Biochemist: The target is a DUF2510 domain-containing protein from Rhodococcus, and the binder is a nanobody.

Target sequence: MAVPLLLGGAGTIWKVRHDPSSAAAEVERASEAREMEAVRLASQQQRQDAERASRAASVPAIEASIKTMADEHAGKGLIDGSIISVTCSPVSGGSTDDLTESTTVFECFAATQDNGDGTKSGYKYHETMNWTTGKATYGLGAP

Starting nanobody: DVQLVESGGGLVQPGGSLRLSCAASESIDSNYHMAWYRQGPGEQRELVAVIAHFDAASYADSVKGRFTISRDNAKNMVYLLMSNLRPEDTAVYYCNRASPEPWGQGTQVTVSS

Where is the site?

Structural biologist: It spans a helical stretch of the target, from Q46 to M69, and the strands and connecting loop from E127 to Y138. All structures and binding outcomes here are computed predictions, with nothing measured. Numbering is sequential along each chain, without an antibody scheme.

Biochemist: Binder V50 in CDR2 contacts target A61, and F54 contacts target T68, M69 and Y138. In CDR3, A98 and S99 graze the target loop. Should V50L, F54W, A98K and S99N go into affinity maturation together?

Structural biologist: No, they are predicted to undermine binding severely. The nanobody cannot be placed reliably on the target, so no contacts explain the loss. The starting design remains the parent sequence.

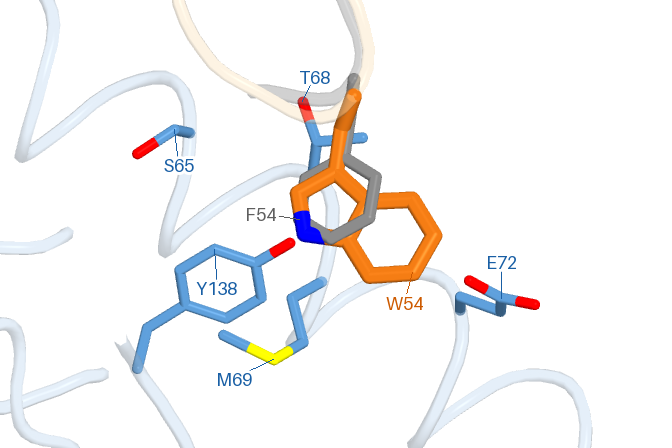
Binder F54W near target T68, M69 and Y138, with the old side chain gray, the new one orange and target residues blue. Here and below, any dashes link polar atoms that lie close in one sampled model; a bond that most other predictions lack is treated as absent in the text.

Biochemist: Binder Y32 in CDR1 rests against target K135. Does Y32T strengthen the nanobody's hold?

Structural biologist: Yes, predicted binding strengthens, and Y32T enters the parent sequence. Threonine contacts target G134, while binder D29 gains a salt bridge to target K135 and binder H53 a hydrogen bond to target S65. Removing the bulky ring may let the neighbouring residues settle better.

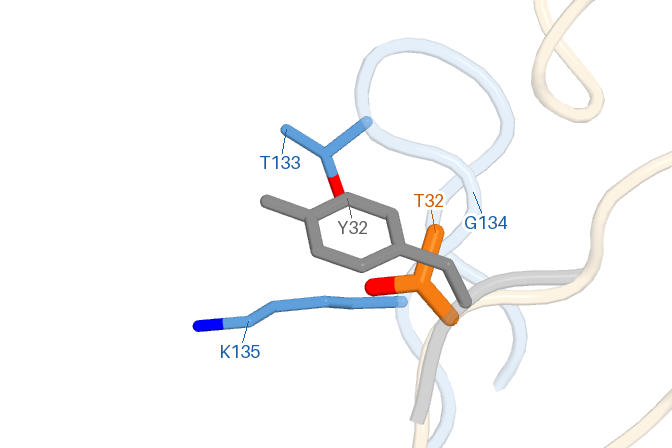
Binder Y32T beside target T133, G134 and K135.

Biochemist: Binder N31 hydrogen-bonds to target A136 and Y138. Binder H33 contacts target I62 and M129 and hydrogen-bonds to E127. Binder V50 meets target A61, and A98 grazes target W131. Does the N31D, H33F, V50I, A98L variant bind less or more avidly?

Structural biologist: More avidly, by prediction, and all four are carried forward. F33 gives up the bond to target E127, adds A61 and retains a backbone hydrogen bond with G134. D31 keeps the asparagine's contacts, I50 adds target S58, and L98 remains peripheral. Phenylalanine plausibly suits this largely nonpolar patch, but no mutation can take the credit alone.

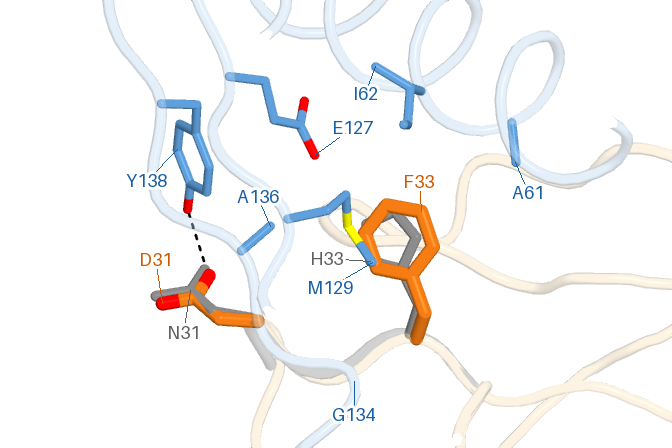
Binder H33F and N31D with target A61, I62, M129, A136 and Y138.

Biochemist: Binder T32 now skims target T133 to K135, and F33 occupies that patch. In CDR2, H53 hydrogen-bonds to target S65 and E127, and A56 touches target A64 and S65. How do T32Y, F33L, H53L and A56R look together?

Structural biologist: Unremarkable, with predicted binding about unchanged, so the parent sequence stays. R56 gains a hydrogen bond to target T68, but L53 loses target E127 and the binder's D29 salt bridge disappears. Gains and losses may cancel.

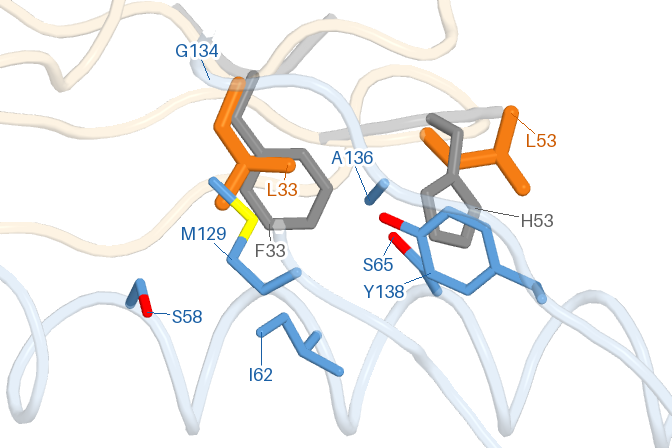
Binder F33L and H53L with target I62, S65, M129 and Y138.

Biochemist: Binder R97 in CDR3 leans on target T133. Is the R97K variant tighter or looser than the parent sequence?

Structural biologist: Neither; computed affinity roughly matches, and R97 stays. Lysine keeps the charge but only brushes target T133, suggesting that close contact there contributes little.

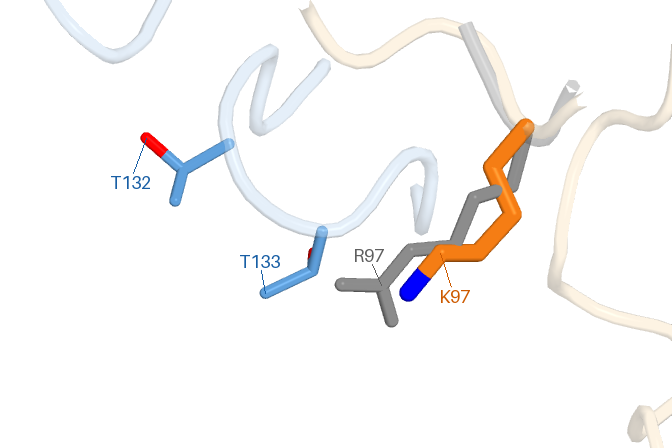
Binder R97K beside target T132 and T133.

Biochemist: Binder F33 covers target A61, I62 and M129, H53 bonds to target S65 and E127, and binder T32 and L98 skim the target loop. Should T32Y, F33G, H53L and L98G go forward?

Structural biologist: No, they are expected to undermine binding badly. G33 leaves the patch uncovered and loses the backbone bond to target G134, and the binder's D29 salt bridge goes too. Lost packing and glycine's flexibility are likely causes, especially as T32Y and H53L were tolerated in another combination.

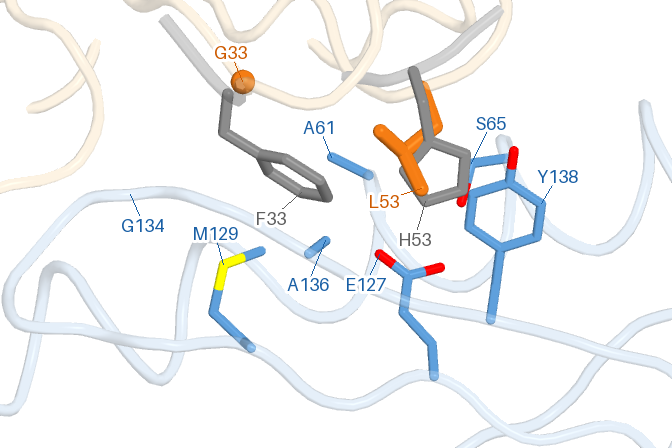
Binder H53L and F33G with target S65, E127, M129 and G134.

Biochemist: Does F33L alone, replacing the ring against target A61, I62 and M129, strengthen the hold?

Structural biologist: No, modelled binding stays roughly where it was, and F33 is retained. Leucine keeps target M129 and the backbone bond to G134 while losing A61 and I62. A smaller hydrophobic side chain apparently can suffice.

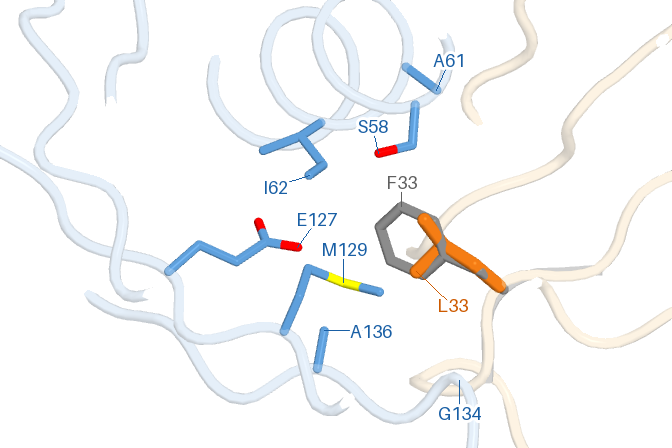
Binder F33L with target A61, I62, M129 and G134.

Biochemist: At that same nonpolar patch, does the F33K variant bind less or more avidly?

Structural biologist: Less avidly, in the prediction. Lysine forms a salt bridge with target E127 and still reaches M129 and G134, but loses A61 and I62. Since leucine loses those without harm, the likelier cost is partly burying a charge, which a salt bridge need not repay.

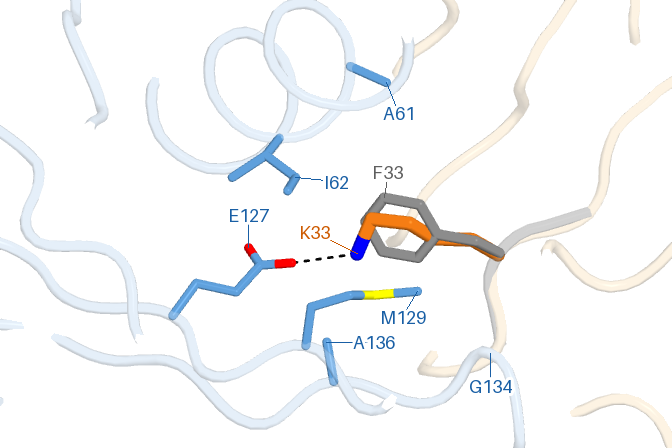
Binder F33K with target I62, E127 and M129.

Biochemist: Binder D31 bonds to target A136 and Y138, F33 covers the patch, and binder T32 and L98 make only glancing contacts. How do D31N, T32Y, F33H and L98P look?

Structural biologist: Very poor; predicted binding deteriorates sharply. H33 hydrogen-bonds to target E127 and P98 meets target S54 and W131, but the binder's D29 salt bridge is lost. Restoring the starting CDR1 may undo earlier gains, and proline may constrain CDR3; the effects cannot be separated.

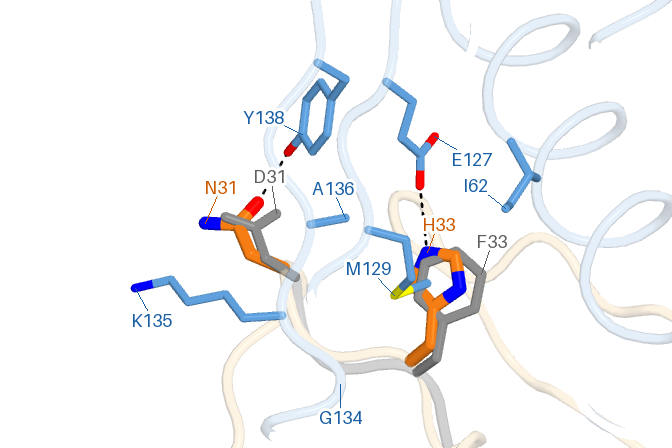
Binder F33H and D31N with target E127, M129, K135 and Y138.

Biochemist: Binder F54 lies against target T68, M69 and Y138, and R97 against target T133. Is the F54L, R97L variant tighter or looser?

Structural biologist: Looser, as modelled. L54 keeps target T68 and M69 but loses Y138, while L97 hardly reaches the target loop. Losing the aromatic contact could explain it, though so could removing the arginine's charge.

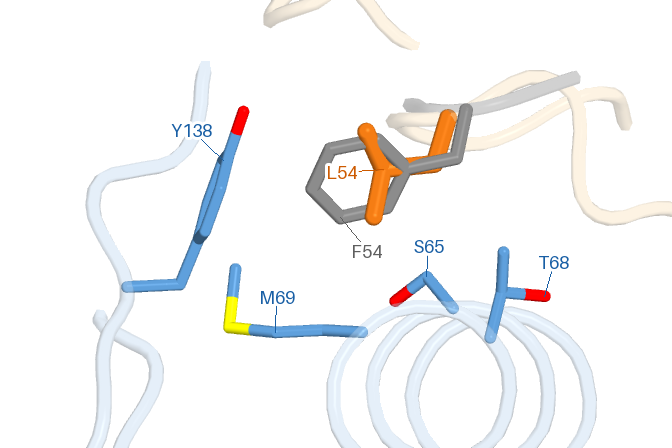
Binder F54L with target T68, M69 and Y138.

Biochemist: Binder I50 sits against target S58 and A61. Should I50F go into affinity maturation?

Structural biologist: No, it is predicted to undermine binding greatly. Phenylalanine touches the same residues, so the contacts alone don't explain the drop. One possibility is that a rigid ring is too bulky so near the helix.

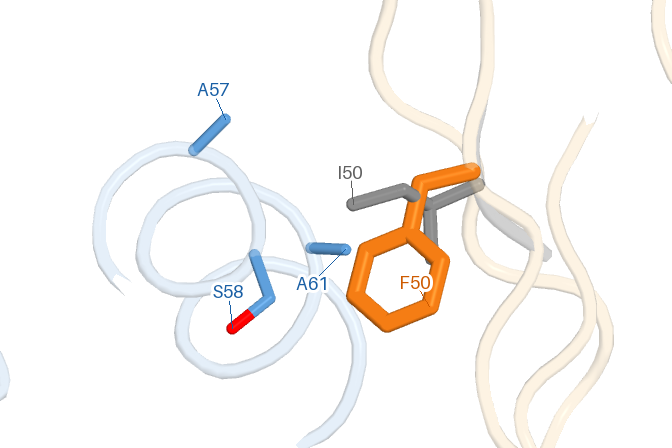
Binder I50F with target A57, S58 and A61.

Biochemist: With I50 against that helix and binder H53 hydrogen-bonded to target S65 and E127, do I50V and H53P strengthen the hold?

Structural biologist: Yes, computed binding strengthens, and both join the parent sequence. V50 touches target A61, and P53 rests on target S65 and Y138 without the histidine's hydrogen bonds. Binder F33 gains target A136, and binder S99 gains target T132. Proline may hold CDR2 in a favorable shape, although its effect is not isolated from valine's.

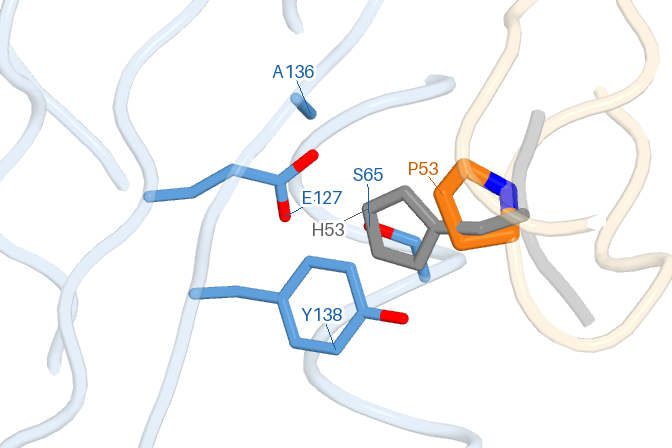
Binder H53P with target S65, E127 and Y138.

Biochemist: Binder D31 bonds to target A136 and Y138. In CDR3, R97 and S99 touch target T133 and T132 respectively, and L98 grazes target S54, S58 and W131. Does the D31E, R97K, L98Y, S99K variant bind less or more avidly?

Structural biologist: Less avidly, by prediction. E31 preserves the aspartate's contacts, and Y98 presses against target S54, M129 and W131. However, K99 draws back from target T132, and the binder's framework residues Y37 and Q44 lose packing against the helix. The tyrosine may gain its contacts at their expense.

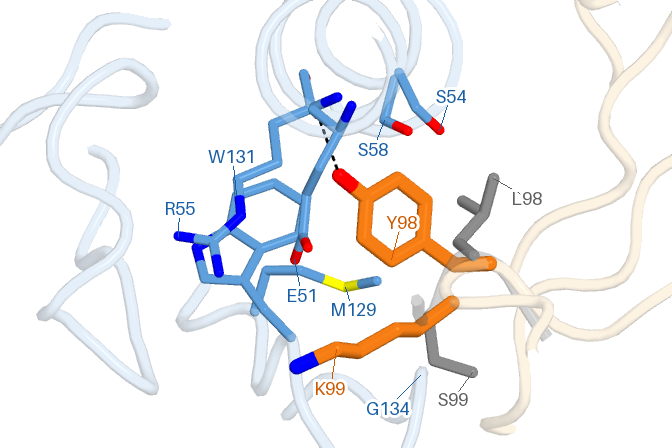
Binder L98Y and S99K with target S54, R55, M129 and W131.

Biochemist: Binder F54 now contacts target S65, T68, M69 and Y138. How does F54Y look?

Structural biologist: Unremarkable, with expected binding essentially unchanged, so F54 stays. Tyrosine trades target S65 for E72 and keeps the rest. The ring probably does the work, with little added by the hydroxyl.

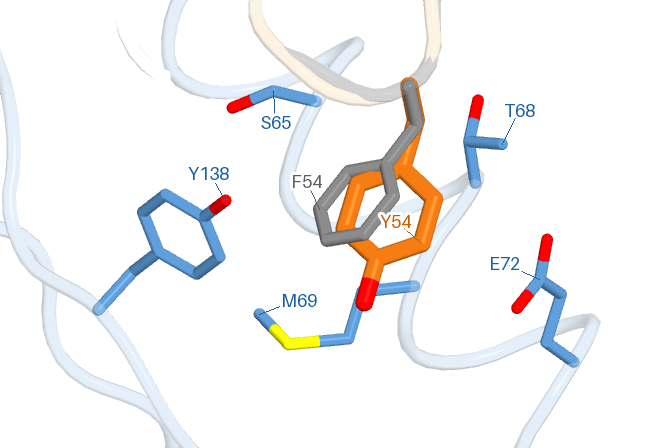
Binder F54Y with target T68, M69, E72 and Y138.

Biochemist: Binder D31 and F54 both meet target Y138, L98 skims target W131, and binder P100 touches target E51. Is the D31Y, F54S, L98W, P100M variant tighter or looser?

Structural biologist: Far looser, the prediction says. No dependable arrangement of the complex emerges, so new contacts cannot be assigned. Removing the CDR2 ring while adding bulk elsewhere might spoil the fit.

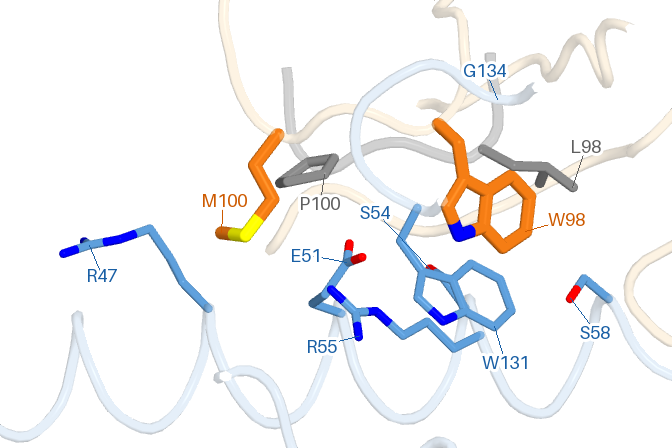
Binder L98W and P100M near target E51, S54 and W131.

Biochemist: Binder F33 contacts target A61, I62, M129 and A136, while L98 lightly meets target S54 and W131. Should F33I and L98A go forward?

Structural biologist: No, they are predicted to undermine binding. I33 keeps only target M129 and the backbone bond to G134. A98 contacts target W131 and hydrogen-bonds through its backbone to target S54. Isoleucine, branched close to the backbone, may fit less well than leucine, but L98A could contribute.

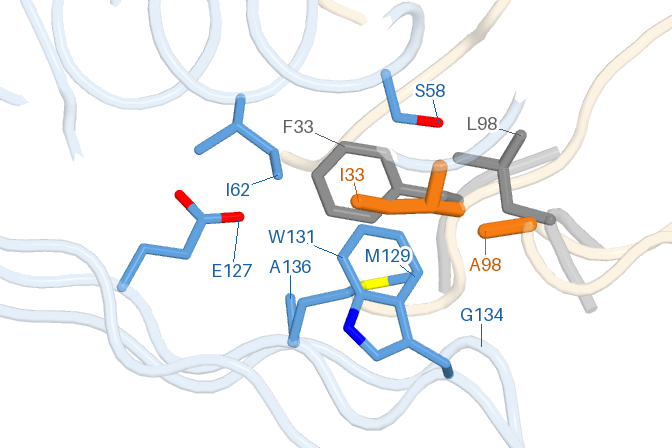
Binder F33I and L98A with target I62, M129, W131 and G134.

Biochemist: Binder R97 and S99 lie against target T133 and T132. Do R97H and S99T strengthen the hold?

Structural biologist: No, modelled binding stays about level, and neither is kept. H97 only grazes the target loop, while T99 touches both target threonines. This edge seems fairly tolerant.

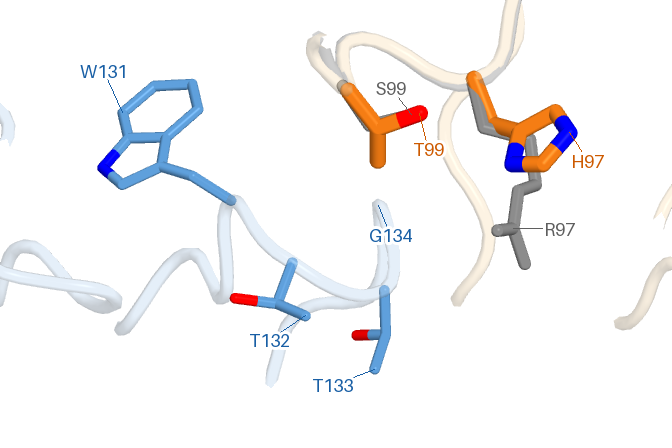
Binder S99T and R97H beside target T132, T133 and G134.

Biochemist: Binder D31 hydrogen-bonds to target A136 and Y138, and A56 contacts target A64 and S65. How do D31Y and A56L look?

Structural biologist: Very poor; predicted binding falls steeply. Y31 keeps the backbone bond to target A136 but loses the hydrogen bond to Y138. L56 loses target S65, and binder F54 slips off target S65 and M69. The larger side chains may displace CDR2, though either could be responsible.

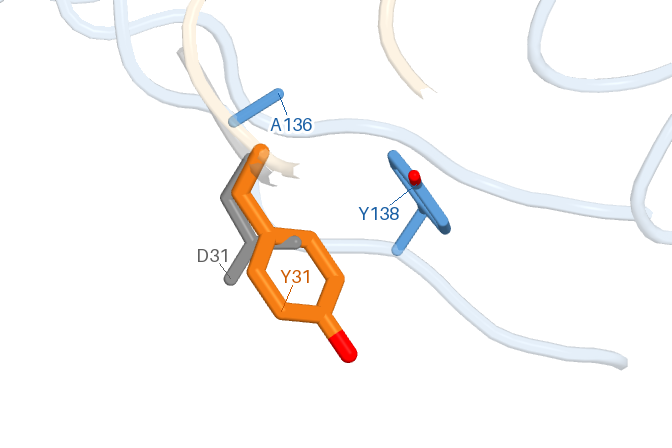
Binder D31Y with target A136 and Y138.

Biochemist: Which design is best overall?

Structural biologist: The one carrying N31D, Y32T, H33F, H53P and A98L, with position 50 back to valine. It is predicted to bind far better than the starting design, with a confidently modelled interface.

Final sequence: DVQLVESGGGLVQPGGSLRLSCAASESIDSDTFMAWYRQGPGEQRELVAVIAPFDAASYADSVKGRFTISRDNAKNMVYLLMSNLRPEDTAVYYCNRLSPEPWGQGTQVTVSS

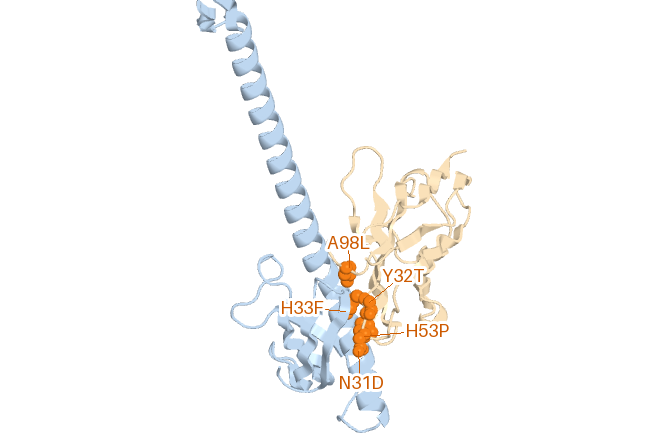
The final complex, with the target pale blue, the binder pale orange and side chains that differ from the start as orange spheres.

Biochemist: What does this target want from a binder?

Structural biologist: The predictions favor a CDR1 whose backbone pairs with target G134 and A136, with phenylalanine or leucine at binder position 33 against target M129. They favor threonine at 32, which accompanies the salt bridge from binder D29 to target K135, and a residue such as aspartate at 31 to hydrogen-bond with target Y138.

In CDR2, they favor valine at 50 together with proline at 53, and phenylalanine or tyrosine at 54 against target T68, M69 and Y138. Binder positions 97 and 99 tolerate some modest changes.

The clearest things to avoid are lysine at 33 and phenylalanine at 50, each predicted to weaken binding alone. Glycine at 33 and tyrosine at 31 also look unfavorable, though they appear only alongside other mutations.